Scientist: The target is a putative bacterial NTP pyrophosphohydrolase of the NUDIX family, and the binder is a nanobody.

Target sequence: MLTGTRIAILTLSMAKQSAGILLYRRKDEQLEVFLAHPGGPFWAKKDAGSWSVPKGEYEEGEAPLQAAIREFEEETGYRPSGDFMQLSTIRQKGHKTVHCWAVAGDLDADSIVSNEFEMEWPPHSGKMRSFPEIDRAAWFPVDMAREKINERQAGFIDELIKRIDE

Starting nanobody: EVQLVESGGGLVQAGGSLRLSCAASGRTFSNIRLGWFRQAPGKERTFVARINWAKGLTYYADSVKGRFTISRDNAKNTVYLQMNSLKPEDTAIYYCAAKVLGPSHDYTTYWGQGTQVTVSS

This is the structural model for those sequences.
Amino acid sequence: MLTGTRIAILTLSMAKQSAGILLYRRKDEQLEVFLAHPGGPFWAKKDAGSWSVPKGEYEEGEAPLQAAIREFEEETGYRPSGDFMQLSTIRQKGHKTVHCWAVAGDLDADSIVSNEFEMEWPPHSGKMRSFPEIDRAAWFPVDMAREKINERQAGFIDELIKRIDE
Amino acid sequence: EVQLVESGGGLVQAGGSLRLSCAASGRTFSNIRLGWFRQAPGKERTFVARINWAKGLTYYADSVKGRFTISRDNAKNTVYLQMNSLKPEDTAIYYCAAKVLGPSHDYTTYWGQGTQVTVSS
């Protein structure tokens, strides 16, 4: 029964699917991964467990890998290319499913230009403020990345380590 | 909270051109990703084109690349889809969509009502 609620309700009532990229490199013989930190006043002072792979919801009819590449480029300005390794799908809170691919690459984490969002801040002030979607990004050695990344995404790093030399 | 109004659809001969418009209202548009989708009879709605405002990046489905061009007029808060070299398989309802990033870092998708494009042989 979806008569009369064809578009907006269907989008909101279905399980959300996201696709993302775990960009990795070897620097000074260390395996590193690229992670992003969420912006805004609720996240500003949080660090461990708060970082994530760049990801986003994919469009209806869009191939998930194309969505992952597009979202990474939209968030970072860098378009990943090469041999993509599909990692195991994970589930996050709110029935969100995250598909992820690992690929080799190198970008300047300090050159990221983030999308922005608006919200009322301070609360009840009537003042609308803009904040970046990503307030910082960094390369982490994989041991550190496990501590930084959202706990539900840590398996992406473990799978990369297991499979990268296969 | 974001309202989208499409216009510019109609009947056109194969090989012809149309320009679709989508006027957006309700929010400042620095944080909105805008795009076009289409739904052919009996098929699922599929991606056509998308523009990322902040970075000037555009993306197209393979089936329209080289024929369609997405653009934006900041002063009018309007996104356009210029459709050239139209084919009968381009016949569909074309929907404008806006993805708005919220404080919880989730995107909400708002859809227009759609505009019919019919390409005759």
């Amino acid at each position: 029964m979806l008569t009369g609620t064809r578009i907006a309700i269907l989008t909101l009532s279905m399980a959300k699917q996201s696709a993302g990229i775990l960009l990795y490199r070897r620097k000074d013989e260390q395996l590193e991964v690229f992670l992003a930190h969420p912006g805004g006043p609720f996240w500003a002072k949080k660090d461990a467990g708060s970082w994530s792979v760049p990801k986003g919801e994919y469009e209806e009819g869009e191939a998930p890998l194309q969505a992952a590449i597009r979202e990474f480029e939209e968030e970072t300005g860098y378009r990943p290319s090469g041999d993509f390794m599909q990692l195991s799908t994970i589930r996050q809170k709110g029935h969100k499913t995250v598909h992820c691919w690992a690929v080799a690459g190198d970008l300047d984490a300090d050159s990221i230009v983030s999308n922005e969002f608006e919200m009322e801040w301070p609360p009840h002030s009537g003042k609308m403020r803009s904040f970046p979607e990503i307030d910082r990004a960094a390369w982490f050695p994989v041991d550190m990345a496990r501590e930084k990344i959202n706990e539900r995404q840590a398996g992406f790093i473990d799978e990369l380590i297991k499979r990268i030399d296969e | 909270e974001v309202q989208l109004v499409e216009s510019g659809g109609g009947l056109v001969q194969a090989g012809g051109s149309l320009r679709l418009s989508c006027a957006a209202s309700g929010r400042t548009f620095s944080n909105i990703r805008l795009g076009w989708f289409r739904q052919a009879p009996g098929k699922e709605r599929t991606f056509v084109a998308r523009i990322n405002w902040a970075k000037g990046l555009t993306y197209y489905a393979d089936s329209v690349k080289g024929r369609f061009t997405i653009s934006r007029d900041n002063a009018k808060n309007t996104v356009y889809l210029q459709m050239n070299s139209l084919k009968p398989e381009d016949t569909a309802i074309y929907y404008c969509a806006a993805k708005v990033l919220g404080p919880s870092h989730d995107y909400t998708t708002y859809w227009g009502q759609g505009t019919q494009v019919t390409v005759s042989s």

What is the site like?

Colleague: Largely acidic. Numbering each chain sequentially, a target helix presents Glu71, Glu73 and Glu74 beside the positive Arg70. The target's Glu57 and Glu59 add negative charge, while its Phe117 and Met119 offer a hydrophobic patch. All structures and binding outcomes here are computed, not measured.

Scientist: The starting nanobody is our template, the best design so far. What does a step with the replacements Asn52→Arg, Tyr59→Asn and Pro103→Leu do?

Colleague: In CDR2, Asn52 grazes target Glu74 and Asn115, while Tyr59 lies against target Arg70, Glu73 and Glu74, hydrogen-bonding to Glu73. In CDR3, Pro103 rests on the hydrophobic patch. Predicted binding is far weaker, so the template stays. No reliable pose emerges, and no single replacement can be blamed.

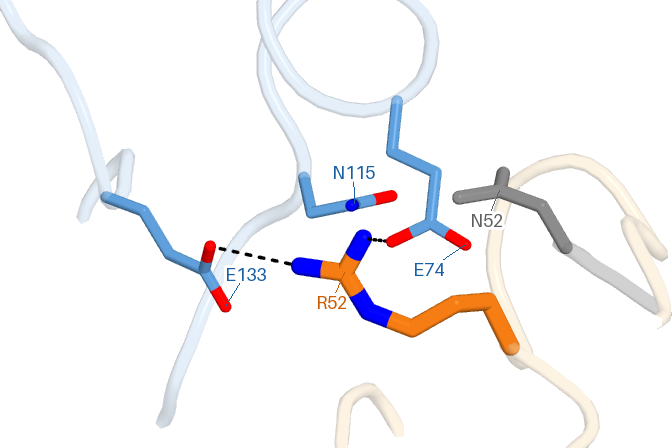
Asn52→Arg near target Glu74, Asn115 and Glu133, with the old side chain gray, the new one orange and target residues blue. In every panel, a dashed line is a polar contact in that particular model; the text follows the consensus of the predictions, so the two can differ.

Scientist: What about Arg33→Leu with Lys99→Arg?

Colleague: Arg33 in CDR1 forms salt bridges with target Glu71 and Glu74, close to the like-charged Arg70. Lys99 in CDR3 pairs with target Glu59 and hydrogen-bonds to the Glu57 backbone. Computed binding goes up, and this becomes the template. Leu33 only brushes Glu74, while Arg99 keeps the backbone bond and takes over Glu71, itself now near Arg70. Arginine's broad charged tip may link these parts of the site better.

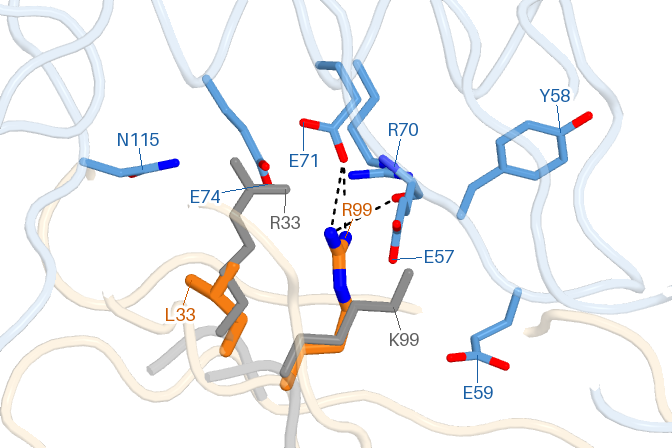
Lys99→Arg and Arg33→Leu with target Glu57, Glu59, Arg70, Glu71 and Glu74.

Scientist: And Asp106→Ser?

Colleague: This CDR3 aspartate forms a salt bridge with target Lys96 but sits near target Glu57. The replacement is predicted to be beneficial and is kept. Serine makes only slight contact with Glu57, so relief of charge repulsion probably outweighs the lost bridge.

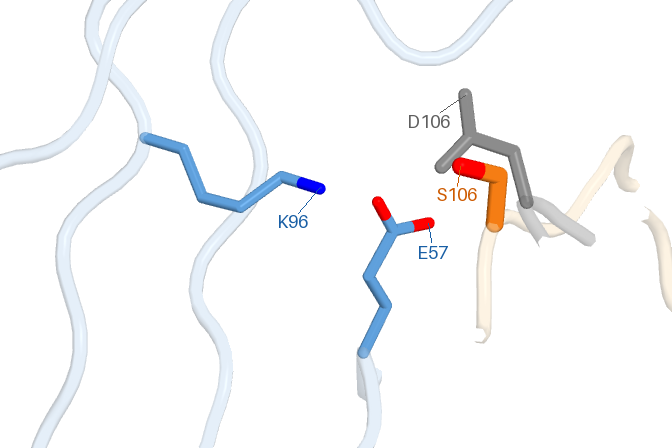
Asp106→Ser with target Glu57 and Lys96.

Scientist: How does Leu57→Val fare?

Colleague: Leu57 in CDR2 leans on target Glu73 and Glu74. The variant ranks lower, so leucine stays. Valine makes no lasting contact and the pose shifts, suggesting that it is too short to reach the helix.

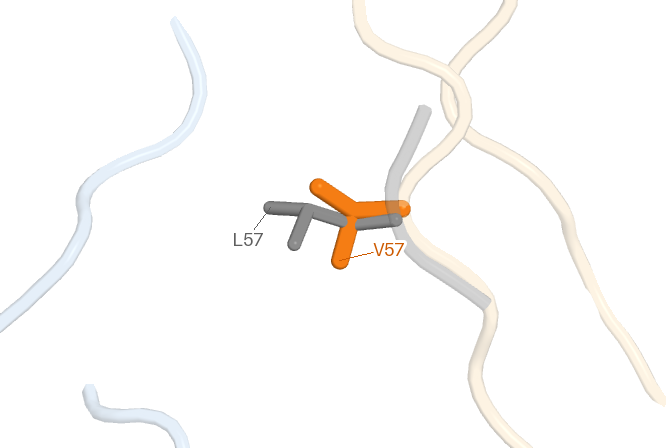
Leu57→Val, with the old binder laid onto the new pose.

Scientist: Suppose the step is Tyr59→Arg with Leu101→Tyr.

Colleague: Tyr59 covers the target helix, and Leu101 in CDR3 contacts target Asn115 and Phe117. Computed binding goes down sharply, and both are dropped. The model finds no convincing placement. An acidic site might seem to invite arginine, but losing the ring's packing could cost more, or the larger residue at 101 could be responsible.

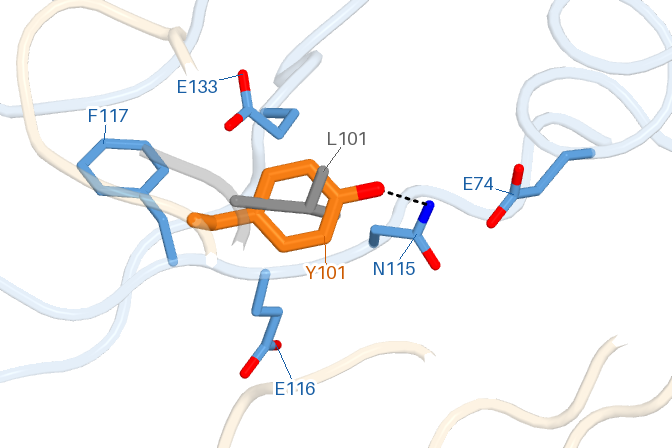
Leu101→Tyr near target Asn115, Phe117 and Glu133.

Scientist: What does Pro103→Leu do alone?

Colleague: In this template, Pro103 sits against target Phe117. The replacement is expected to reduce affinity greatly, so proline remains. Leucine meets target Met119 instead, in a shifted pose. Hydrophobicity seems insufficient here: proline's compact ring also restricts the backbone, and may hold CDR3 in a shape that fits.

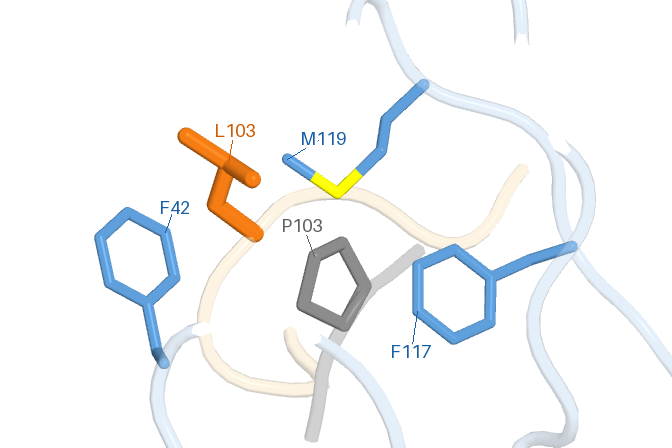
Pro103→Leu with target Phe42, Phe117 and Met119.

Scientist: And Arg99→Thr?

Colleague: Arg99 links the backbone of target Glu57 to the side chain of target Glu71. Predicted binding is much weaker, and the template is unchanged. There is no dependable pose to inspect, but a short, uncharged threonine presumably cannot span that gap.

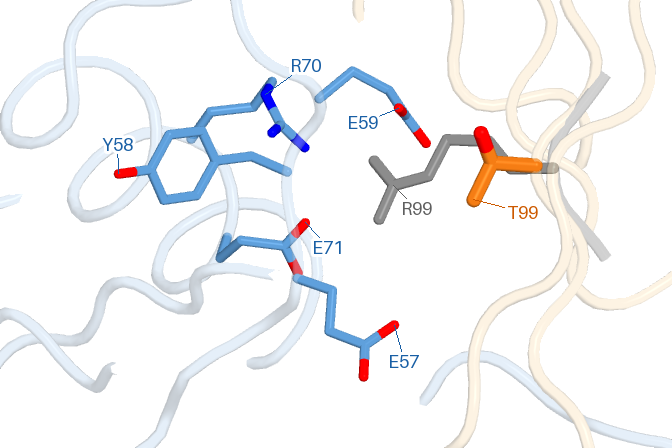
Arg99→Thr laid onto the earlier pose, with target Glu57, Arg70 and Glu71.

Scientist: What happens with Leu33→Arg, Arg50→Gln and Leu57→Phe together?

Colleague: Leu33 grazes target Glu74. Arg50 in CDR2 forms a salt bridge with that glutamate but presses against target Arg70, and Leu57 touches target Glu73 and Glu74. The combination ranks higher and becomes the template. Arg33 now supplies the bridge to Glu74, Gln50 hydrogen-bonds to it, and Phe57 covers both glutamates. Removing a positive charge beside Arg70 may help, as may the broader ring, but their effects are not separated.

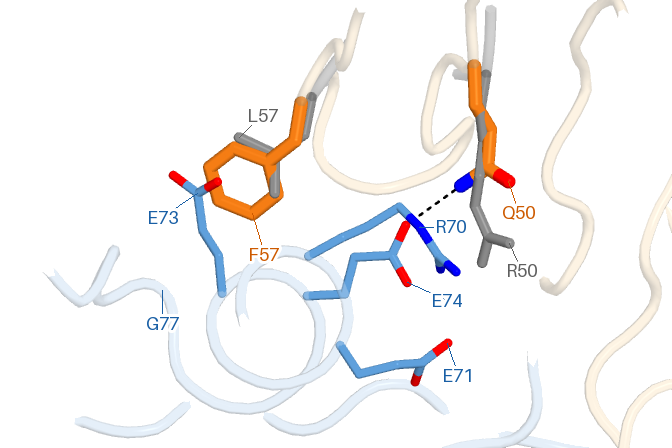
Leu57→Phe and Arg50→Gln with target Arg70, Glu73 and Glu74.

Scientist: How about Phe57→Tyr and Ser104→His?

Colleague: Phe57 lies on target Glu73 and Glu74, while Ser104 in CDR3 has no steady partner. The pair is predicted to be neutral and is not adopted. Tyrosine keeps the same contacts and histidine finds none, so the interface apparently changes little.

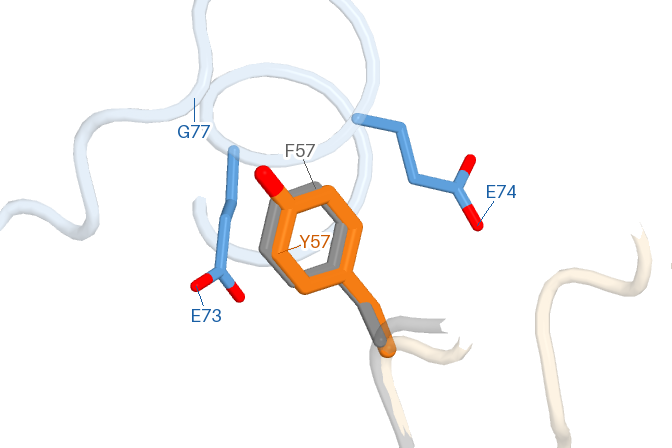
Phe57→Tyr with target Glu73, Glu74 and Gly77.

Scientist: What of Lys55→Arg with Ser106→Arg?

Colleague: Lys55 in CDR2 hydrogen-bonds to the backbones of target Glu74 and Val113, and Ser106 brushes target Glu57. Computed binding is about the same, so the template stays. Arg55 keeps both bonds and rests on Val113, while Arg106 lies against Glu57 without a salt bridge. Extra positive charge does not seem to help automatically.

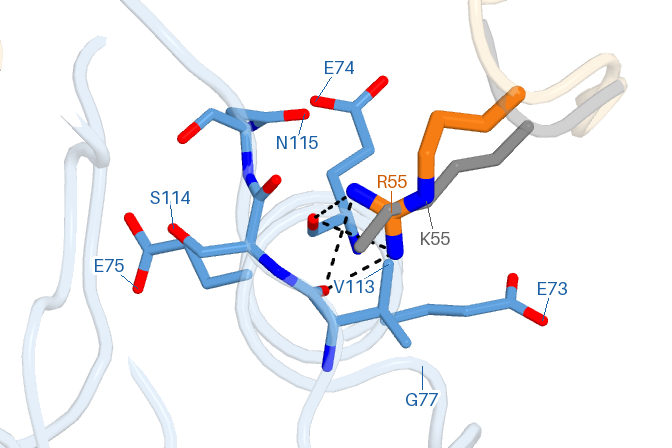
Lys55→Arg near target Glu74 and Val113.

Scientist: Take Phe57→Val, Tyr59→Ile and Tyr110→Asp. What follows?

Colleague: Phe57 and Tyr59 both cover target Glu73 and Glu74, with Tyr59 also reaching target Arg70 and Arg79. Tyr110 in CDR3 has no stable contact. This variant ranks far lower and is discarded. Val57 and Asp110 have no steady partners, and Ile59 still meets the helix but cannot hydrogen-bond to Glu73. Binder Asp62 gains a salt bridge to Arg79, which apparently cannot offset the losses.

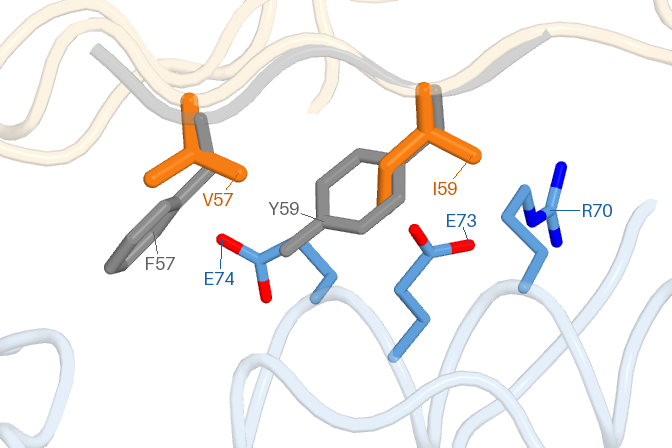
Tyr59→Ile and Phe57→Val with target Arg70, Glu73 and Glu74, the old binder laid onto the new pose.

Scientist: And Asn31→Thr, Phe57→Glu and Pro103→Leu?

Colleague: Asn31 in CDR1 skims target Glu116, Phe117 and Glu118. Phe57 sits on the helix glutamates, and Pro103 on target Phe117. Predicted binding is far weaker, so none is kept. Without a trustworthy pose, the reasons are tentative: Leu103 is already deleterious alone in the predictions, and glutamate at binder position 57 would face like charges.

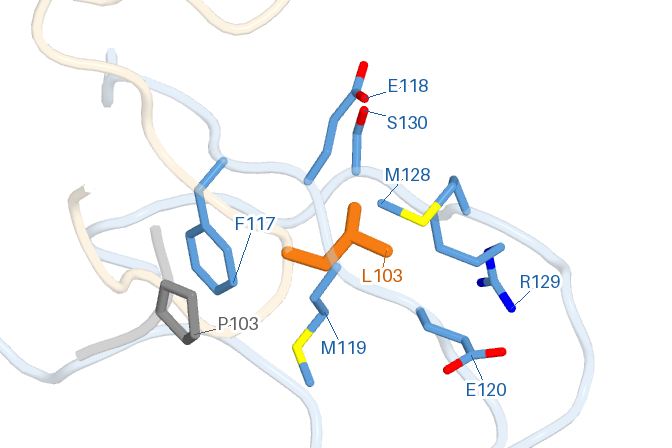
Pro103→Leu laid onto the earlier pose, near target Phe117, Met119 and Met128.

Scientist: What do Gln50→Arg, Lys55→Arg and Pro103→Gly give?

Colleague: Gln50 hydrogen-bonds to target Glu74, Lys55 to the target backbone at Glu74 and Val113, and Pro103 contacts target Phe117. Computed binding goes down steeply, and the template holds. Arg50 regains its salt bridge but again crowds target Arg70, Arg55 keeps only the Val113 bond, and Gly103 hardly reaches the hydrophobic patch. Losing proline's packing and rigidity is a plausible cause, though not an isolated one.

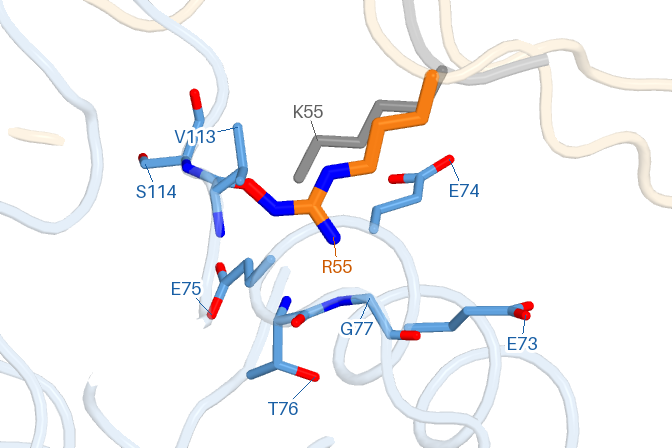
Lys55→Arg with target Glu74, Val113 and Ser114.

Scientist: What about Leu101→Gly?

Colleague: Leu101 lies against target Phe117 and Glu133. The replacement is predicted to be neutral, and leucine stays. Glycine retains only faint contact with both. The contacts do not explain why so little changes, but this side chain seems dispensable.

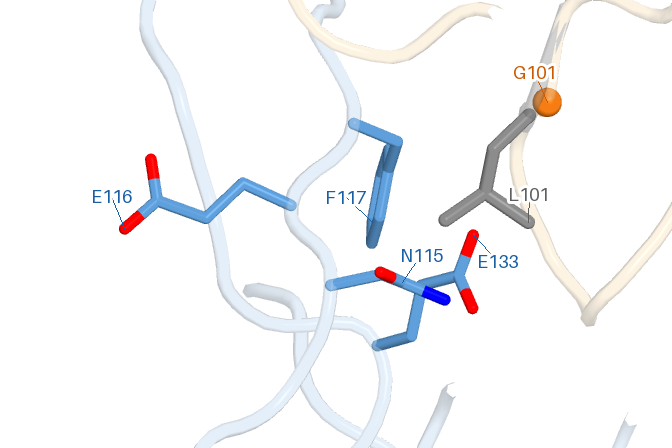
Leu101→Gly near target Phe117 and Glu133.

Scientist: And Phe57→Tyr by itself?

Colleague: Phe57 still rests on target Glu73 and Glu74. Expected affinity is essentially unchanged, as is the template. Tyrosine touches the same pair, suggesting that the ring does the work and the hydroxyl adds little.

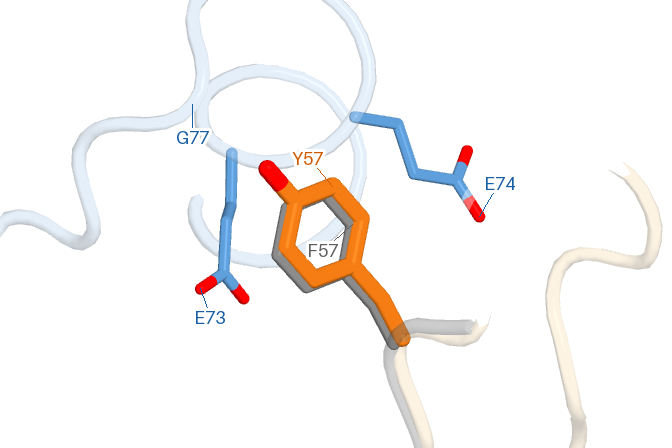
Phe57→Tyr beside target Glu73, Glu74 and Gly77.

Scientist: How does a step with Phe29→Ser and Arg33→Ser turn out?

Colleague: Phe29 in CDR1 has no steady target contact, while Arg33 lies against target Glu74 in a salt bridge. The pair is expected to enhance affinity and joins the template. Ser29 just grazes target Glu118, and Ser33 target Glu74. Binder Ile32, Gln50 and Lys55 gain packing against target Asn115, Arg70 and Val113, respectively, though Phe57 loses Glu74. Smaller side chains may let their neighbours settle closer, but neither replacement can take sole credit.

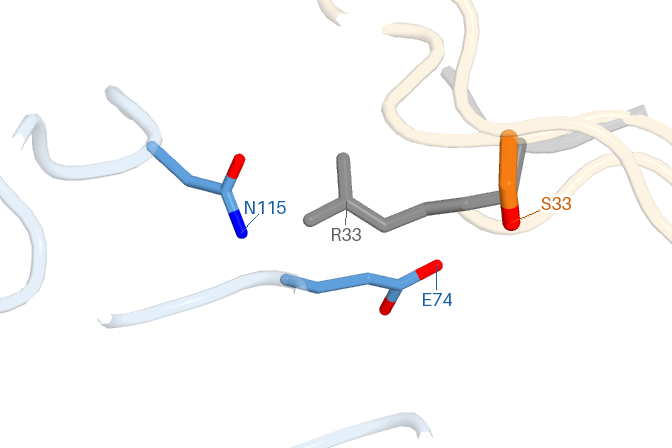
Arg33→Ser with target Glu74 and Asn115.

Scientist: Which design is best overall?

Colleague: This last template, which carries Phe29→Ser, Arg33→Ser, Arg50→Gln, Leu57→Phe, Lys99→Arg and Asp106→Ser. Its predicted binding is far stronger than at the start, and its interface is modelled with confidence.

Final nanobody: EVQLVESGGGLVQAGGSLRLSCAASGRTSSNISLGWFRQAPGKERTFVAQINWAKGFTYYADSVKGRFTISRDNAKNTVYLQMNSLKPEDTAIYYCAARVLGPSHSYTTYWGQGTQVTVSS

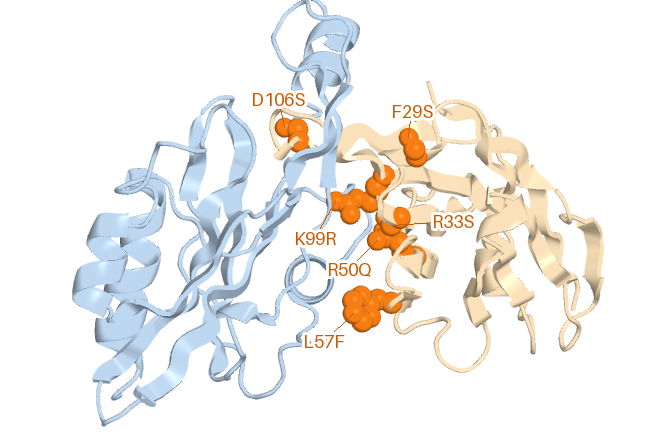
The final complex, with the target pale blue, the binder pale orange and side chains that differ from the start as orange spheres.

Scientist: So what does this target want from a binder?

Colleague: The predictions favor arginine at binder position 99, joining the target's Glu57 backbone to its helix glutamates, and proline at 103 on the hydrophobic patch. Position 57 needs enough bulk to reach the helix, with phenylalanine or tyrosine serving equally. Tyrosine at 59, bonded to target Glu73, also looks important, although it is only ever replaced alongside other residues. Lysine or arginine at 55 can hydrogen-bond to the target backbone, while position 101 tolerates even glycine.

They also favor well-placed charge over more charge. Serine beats aspartate at 106, beside target Glu57, and the best design has neutral Ser33 and Gln50 facing a helix that carries Arg70 among its glutamates. The things to avoid are a short side chain such as valine at 57 or threonine at 99, acidic residues facing the target's glutamates, and giving up Pro103.